# Designing an antibody Fv against endoribonuclease L-PSP

The target, an endoribonuclease L-PSP from the Terrabacteria group (possibly one domain of the protein): MVAELKSVGPYSLYRWAGDLLFISGQLPINPHTGLLEEGFKDQCARSLSNIQTILEGEGLTLNDIVKLTVLVDDLEDFNEVNEVFEEVFDQPYPSRSTFEAARLPKDALIEIEAIAIKS

The starting antibody Fv: VH: QVQLKESGPGILQPSQTLSLTCSFSGFSSSSQNLAASWIRQPSGKGLEWLAHIILIDINTYNPSLKSRLKISKDTSNNQVFLKITSVDTADTATYYCVQKAFAYWGQGTSVTVSS VL: DIVLTQSPGSLAVSLGQRATISCRASESLSSLSENYLHWYQQKPGQPPKLLIYRASNRASGIPDRFSGSGSRTDFTLTINPVEADDVATYYCQQRFRFPYTFGAGTKLEIK

This is the structural model for those sequences.
């Protein structure tokens, strides 16, 4: 069970399918304040941190991620996604799709979903 | 290539707070990554990981020491900090800061807790 | 915590011979065909130096005579041939799960 994150609508925070763990898109909400982080890089890092919290609750780590889907408000931030990912992930990096969304929930600048595997 | 340098008090007394600073330099123009760990090594002994920081609010601590540790950073000055409260002689060691991938280590700073 | 057990604690090897150092993890370090076990060399008065990352990949500037192998829980560092400059203590480290942990070290000497 993930201690400080939960879904806010008719969807699961995550679901297992065999050895694959599907994690719902994580908004960059600070779990202690309940607010979005300010600035793109902090939002990107917070979304990953929320994913990491979910993984740890299931006995996994960021190293178990096979695929990330990165939804950004403005694709001009693409290089900042790369900078944060280089800070957060060890090689080898997860596979990734990054694209611009017309609008994200709560006017977030980024949302990240993940697929992980139990080995 | 990135260079790291630790600084600390050298000597302190039991019950005091140990404050350590890691200063980063030599960044390429494409990366100013301050993700880091603190490691310590008592003289003639093994290595112990203490804490890891990615961003200001994203920190992980060695559970055996968690209640006494605080890691933080100042991005504008390219520095990472570690505090250890209520020190005793068991905290006597060389303290290293290391870049996230552990490819770059500082030279270490010696800390002695004497009665 | 993941415990790493190194063996032997020390060994003496003649110049030109093969040295083999073992590291066993208390749980698997494997995910997605990668093994998150790393090897370091430490000479007196110096910080550790990364030799091998993710079990078998040599770090930049590390000569071919250092190699790593193994998977899951059982890992080996091989130095072949041993040279005088290799006198040091060698540590394995896991960065699979927090807290990151190290083996107790293996001291290599030339006999």
């Amino acid at each position: 069970m993930v201690a400080e994150l939960k879904s806010v609508g008719p969807y699961s925070l995550y679901r297992w399918a065999g050895d694959l763990l599907f994690i719902s898109g994580q908004l960059p909400i600070n779990p202690h304040t309940g607010l979005l982080e300010e600035g793109f890089k902090d939002q990107c890092a917070r979304s990953l941190s929320n994913i990491q919290t979910i993984l740890e609750g299931e006995g996994l780590t960021l190293n178990d991620i096979v695929k990330l889907t990165v939804l950004v408000d403005d694709l001009e931030d693409f290089n900042e996604v790369n900078e944060v990912f280089e800070e957060v992930f060890d090689q080898p990096y997860p596979s990734r799709s990054t694209f611009e969304a017309a609008r994200l929930p709560k006017d977030a600048l980024i949302e990240i979903e993940a697929i992980a595997i139990k080995s | 290539q990135v260079q790291l340098k630790e600084s600390g008090p050298g000597i302190l007394q039991p019950s005091q707070t140990l404050s350590l600073t890691c200063s980063f330099s030599g960044f390429s123009s494409s990366s100013q990554n301050l993700a880091a760990s603190w490691i310590r090594q008592p003289s003639g002994k093994g290595l112990e990981w203490l804490a890891h920081i990615i961003l200001i609010d994203i920190n992980t601590y060695n559970p055996s020491l968690k209640s006494r540790l605080k890691i933080s950073k100042d991005t504008s000055n390219n520095q990472v900090f570690l505090k250890i409260t209520s020190v005793d002689t068991a905290d006597t060691a060389t303290y290293y800061c290391v870049q996230k991938a552990f490819a770059y280590w500082g030279q270490g700073t010696s800390v002695t807790v004497s009665s | 915590d993941i415990v790493l057990t190194q063996s032997p604690g020390s060994l003496a090897v003649s110049l030109g011979q093969r040295a083999t150092i073992s590291c066993r993890a208390s749980e698997s370090l494997s995910s997605l065909s990668e093994n998150y076990l790393h090897w370091y060399q430490q000479k007196p008065g110096q910080p550790p130096k990364l030799l091998i990352y993710r079990a078998s990949n040599r770090a930049s500037g590390i000569p071919d005579r250092f190699s790593g192998s193994g998977s899951r829980t059982d890992f080996t560092l091989t130095i072949n041939p041993v040279e005088a400059d290799d006198v040091a203590t060698y540590y394995c480290q896991q960065r699979f799960r927090f807290p990151y942990t190290f083996g107790a070290g293996t001291k290599l000497e030339i006999k």

HC and LC mark the binder's heavy and light chains, each numbered sequentially. All structures and outcomes here were computed, and none was measured.

## The site

The site combined helices and loops. The HC lay against the target's helical residues A45, S49 and E87, with HC K100 reaching D90. The LC covered the target's G59 to V66 stretch, I117, and the loop holding D90, Q91 and P92.

Each round mutated the best design so far, called the reference.

## Round 1: LC E34->L

Computed binding went down sharply, so the starting design remained the reference. LC E34, in CDR-L1, had packed against the target's P92. Leucine might seem a natural partner for proline, but the variant could not be placed reliably on the target. The position may need a polar or acidic group, although that contact does not show why.

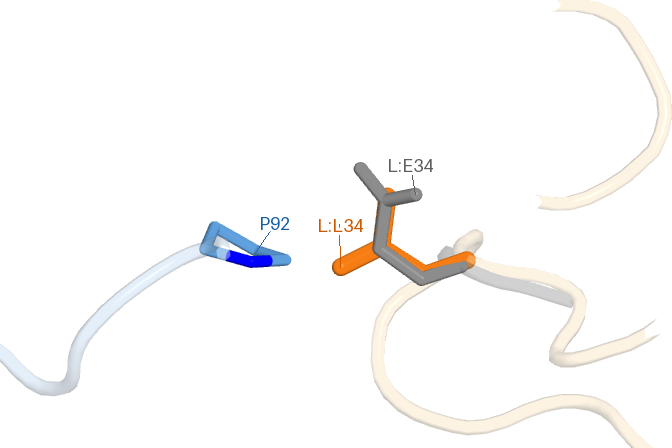
LC E34->L near the target's P92, overlaid on the earlier pose, with the old side chain gray, the new one orange and target residues blue. Here and below, any dashes link polar atoms that lie close in one sampled model; some don't hold up in repeat predictions, and the text doesn't count them.

## Round 2: LC R97->Y

This mutation sent computed binding far down and was dropped. LC R97, in CDR-L3, had hydrogen-bonded to the backbone of the target's G59; with tyrosine, no dependable pose emerged. Arginine's long, flexible chain can deliver hydrogen-bond donors to a backbone carbonyl that a rigid ring might not reach.

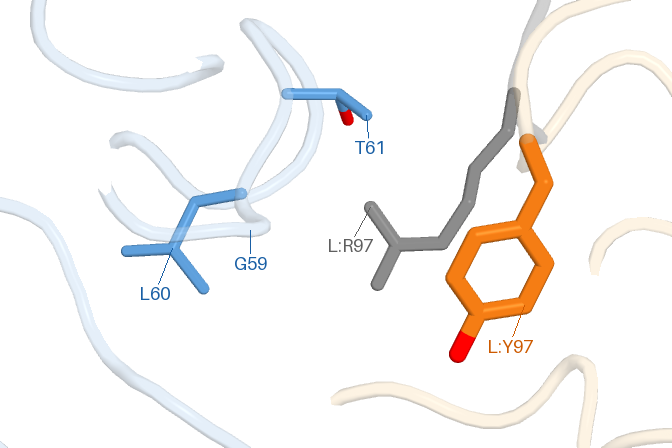
LC R97->Y overlaid on the earlier pose, beside target residues G59, L60 and T61.

## Round 3: HC A35->R, HC D57->E, LC R54->K and LC F96->H

Together these brought computed binding down, and none was kept. HC R35 retained alanine's packing on the target's E87, adding a hydrogen bond to its backbone and a salt bridge to D90. LC H96 bonded through its backbone to the target's T61, which phenylalanine had only grazed.

However, HC E57, replacing an aspartate that brushed the target's R46, packed on R46 and E37 and brought negative charge close to E37 and D42. LC K54 kept the bond to the target's Q91 backbone but lost arginine's packing on Q91 and P92, while LC L32 lost contact with D64. Repulsion and lost packing may have outweighed the gains, but no single mutation can be blamed.

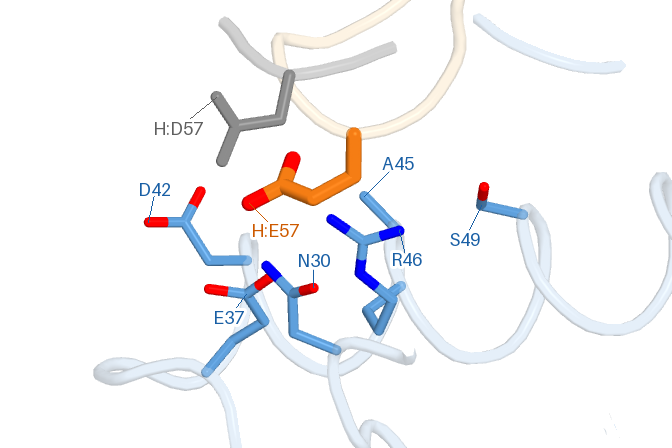
HC D57->E among target residues including E37, D42 and R46.

## Round 4: HC A101->H

Computed binding went up, and this variant became the reference. Alanine at this CDR-H3 position had made no lasting contact. Histidine hydrogen-bonded to the backbone of the target's E86 and F89 and packed on D90; LC S31 also gained packing on N63. Carbonyls at a helix end often lack partners, and a compact ring bearing a donor probably suited them.

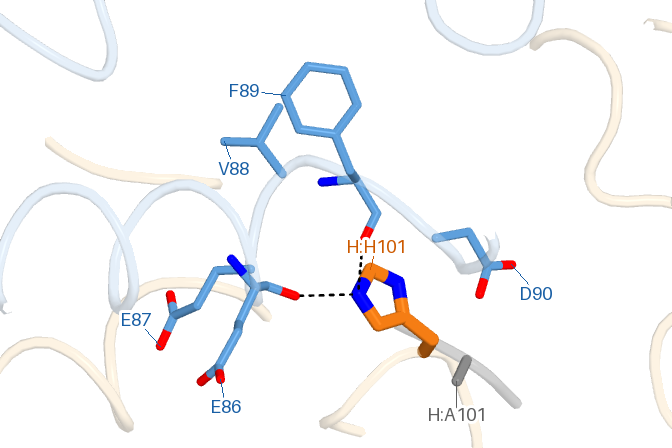
HC A101->H beside the target's E86 to D90 segment.

## Round 5: HC H101->Y, LC L32->M, LC F96->S and LC R97->K

With this set, computed binding fell steeply, and the reference stood. The mutations replaced the new histidine, the leucine packed on the target's D64, V66 and I117, the phenylalanine skimming T61 and N63, and the arginine now resting on T61. The variant had no trustworthy pose, leaving the individual effects unknown.

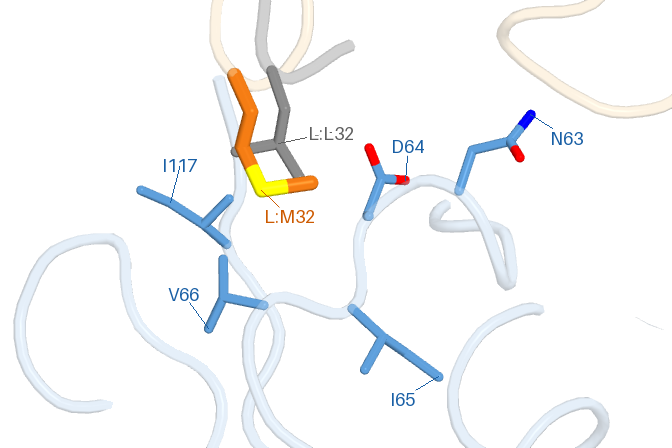
LC L32->M with target residues N63 to V66 and I117.

## Round 6: HC S29->L, HC A35->G, HC I56->Y and HC H101->S

Computed binding went far down, and the set was discarded. HC S29 had scarcely met the target's E83, HC A35 had packed on and backbone-bonded to E87, and HC I56 had packed on D42. Glycine removes a packing group, and serine is probably too short to reproduce HC H101's bonds. These remain guesses, since no reliable complex was predicted.

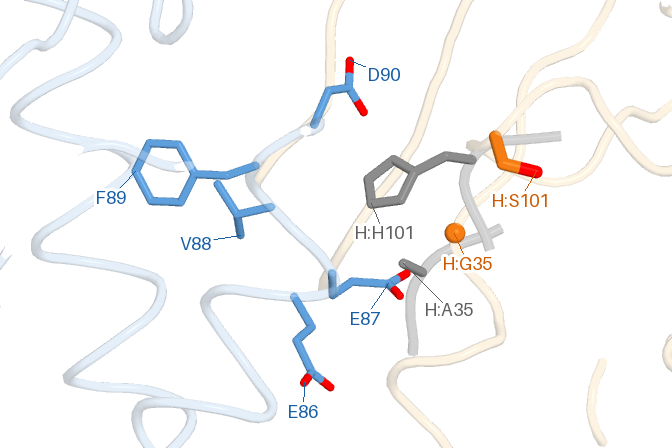
HC H101->S and HC A35->G near target residues E86 to D90.

## Round 7: HC L34->F

A large drop in computed binding ruled this mutation out. HC L34 had made only glancing contact with the target's E87, yet phenylalanine left the binding pose uncertain. The contacts do not explain this; the ring may have disturbed CDR-H1 itself.

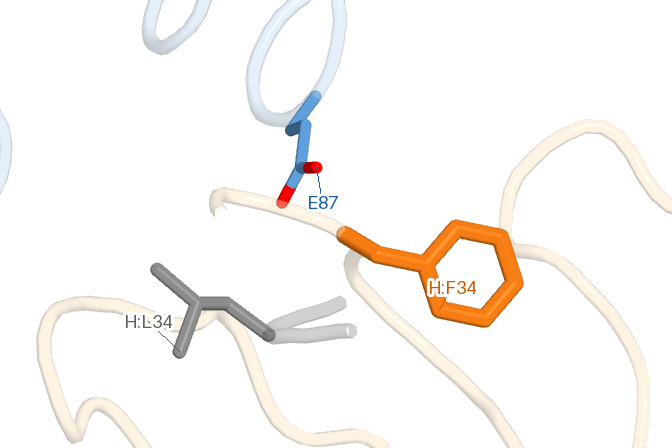
HC L34->F overlaid on the earlier pose, near the target's E87.

## Round 8: LC S30->N

Computed binding stayed about level, and serine was retained. Neither side chain at this CDR-L1 position engaged the target steadily. HC I56 lost its packing on the target's D42 at little apparent cost.

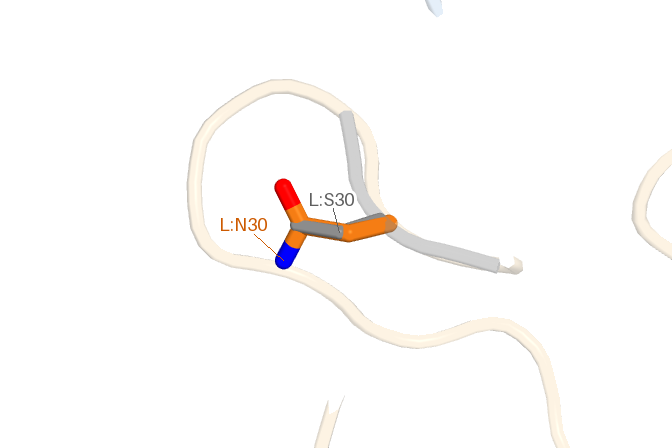
LC S30->N, with no target residue close enough to be drawn.

## Round 9: HC L55->I, LC S31->N, LC L32->Y and LC Y36->N

These took computed binding down heavily and were not carried forward. HC L55 had packed on the target's A45 and V84. LC S31 had hydrogen-bonded to the target's D64 and N63 backbone, LC L32 had covered D64, V66 and I117, and LC Y36 had packed on N63. No convincing pose remained, perhaps because so much of the CDR-L1 surface was reshaped at once.

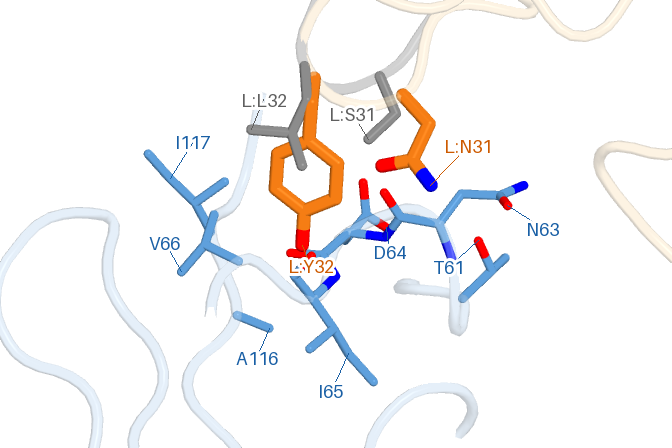
LC L32->Y and LC S31->N overlaid on the earlier pose, near target residues including N63, D64, V66 and I117.

## Round 10: LC F96->Y

Computed binding went up markedly, giving a new reference. Phenylalanine had only brushed the target's T61 and N63. Tyrosine packed on both and on D64, hydrogen-bonded to D64, and bonded through its own backbone to T61 and N63. LC R95 also gained a backbone bond to N63, while packing by HC I56 on D42 and LC S31 on N63 was lost.

The only chemical addition was a hydroxyl. It probably anchored the ring at the target's D64 and helped seat CDR-L3 against the neighboring residues.

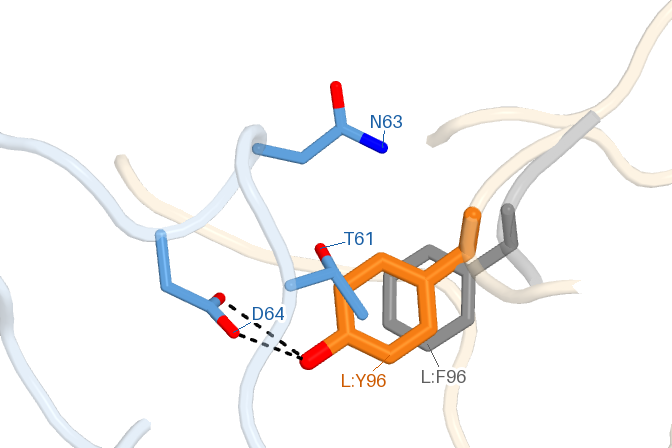
LC F96->Y with the target's T61, N63 and D64.

## Round 11: LC L32->I

The swap left computed binding essentially unchanged, and leucine stayed. Both isomers packed on the target's D64, V66 and I117, suggesting that this largely hydrophobic patch accepts either branching pattern.

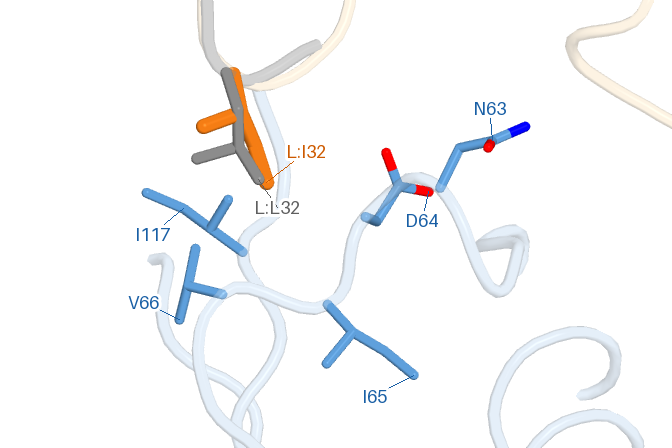
LC L32->I beside target residues N63 to V66 and I117.

## Round 12: HC Q32->S, HC I56->E, LC S33->G and LC E34->D

Computed binding rose, and all four mutations entered the reference. HC S32 only grazed the target's K41, to which glutamine had hydrogen-bonded. HC 56 and LC 33 had no steady contact before or after. LC D34 kept both the negative charge and the packing on the target's P92. Elsewhere, LC Y36 gained packing on P92 and LC L32 lost D64.

These contacts do not clearly explain the gain, and no mutation can be credited alone.

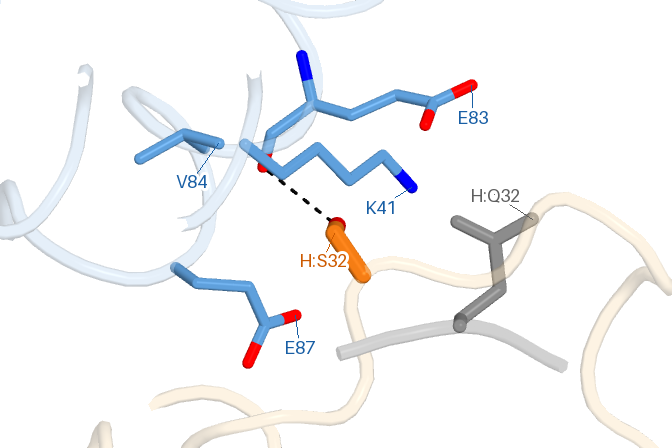
HC Q32->S with the target's K41, E83, V84 and E87.

## Round 13: HC I58->Y

There was no real change in computed binding, so isoleucine was kept. In CDR-H2, it had packed on the target's R46 and S49. Tyrosine packed on A45, S49 and Q52 and hydrogen-bonded to Q52, but gave up R46. The gains and the loss may have offset each other.

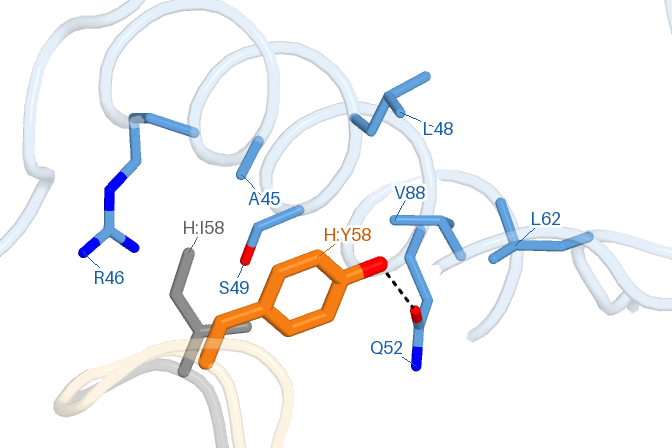
HC I58->Y among target residues including A45, R46, S49 and Q52.

## Round 14: HC H101->R

Down went computed binding, and histidine stayed. By now HC H101 bonded to the backbone of the target's E86, E87 and F89 and packed on F89 and D90. Arginine preserved most of this but lost the E87 bond and F89 packing, while LC Y36 lost P92. Even beside acidic residues, close fit apparently mattered more than positive charge.

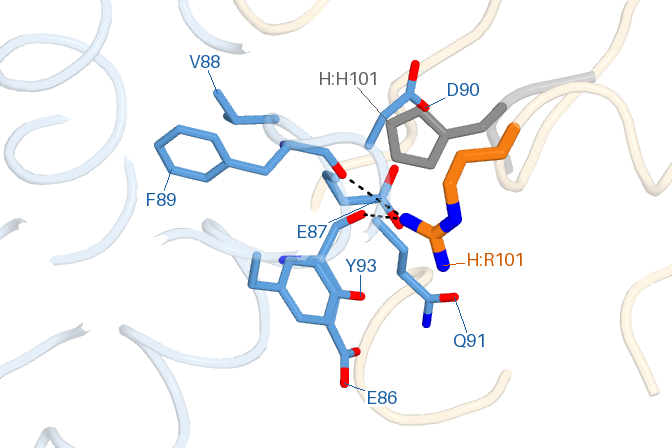
HC H101->R with target residues including E86, E87, F89 and D90.

## Round 15: HC N33->T, LC D34->G, LC Y96->F and LC F98->Y

This combination drove computed binding far down and was rejected. HC N33 and LC F98 had lightly touched the target's E87 and Q52, respectively, and LC D34 had packed on P92. No credible pose was found. Losing the LC Y96 hydroxyl that bonded to the target's D64 plausibly contributed, given round 10, but the other mutations may have too.

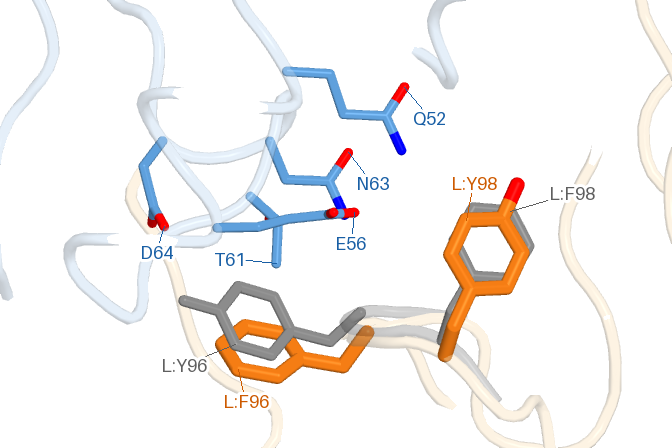
LC Y96->F and LC F98->Y near target residues Q52, E56, T61, N63 and D64.

## The best design

The overall best design came from round 12: VH: QVQLKESGPGILQPSQTLSLTCSFSGFSSSSSNLAASWIRQPSGKGLEWLAHIILEDINTYNPSLKSRLKISKDTSNNQVFLKITSVDTADTATYYCVQKHFAYWGQGTSVTVSS VL: DIVLTQSPGSLAVSLGQRATISCRASESLSSLGDNYLHWYQQKPGQPPKLLIYRASNRASGIPDRFSGSGSRTDFTLTINPVEADDVATYYCQQRYRFPYTFGAGTKLEIK

It carried HC Q32->S, I56->E and A101->H, with LC S33->G, E34->D and F96->Y. Its computed binding was far above that of the start, and its interface was predicted with confidence.

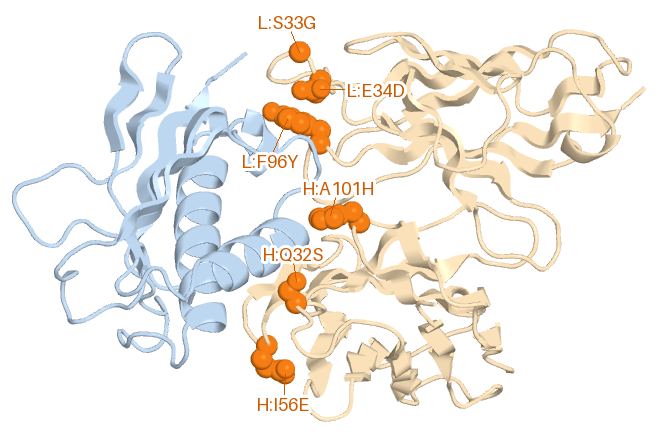
The final complex, with the target pale blue, the binder pale orange and side chains that differ from the start as orange spheres.

## What this target wants from a binder

The predictions favored two anchors most clearly: tyrosine at LC 96, packing and hydrogen-bonding along the target's T61, N63 and D64, and histidine at HC 101, bonding to the backbone of E86, E87 and F89.

Around them, the modelled interface paired HC K100, LC R95 and HC D57 with the target's oppositely charged E87, D90 and R46. Arginines at LC 54 and LC 97 reached the target's Q91 and G59 backbone, and LC S31 bonded to N63 and D64. Leucine or isoleucine at LC 32 covered V66 and I117, LC Y36 and an acidic LC 34 met P92, and hydrophobic HC I54, L55 and I58 lay along the helices.

The predictions disfavored leucine at LC 34, tyrosine at LC 97, phenylalanine at HC 34 and arginine at HC 101. Less certainly, they argued against extending negative charge toward the target's E37 and D42, or replacing several established contact residues at once.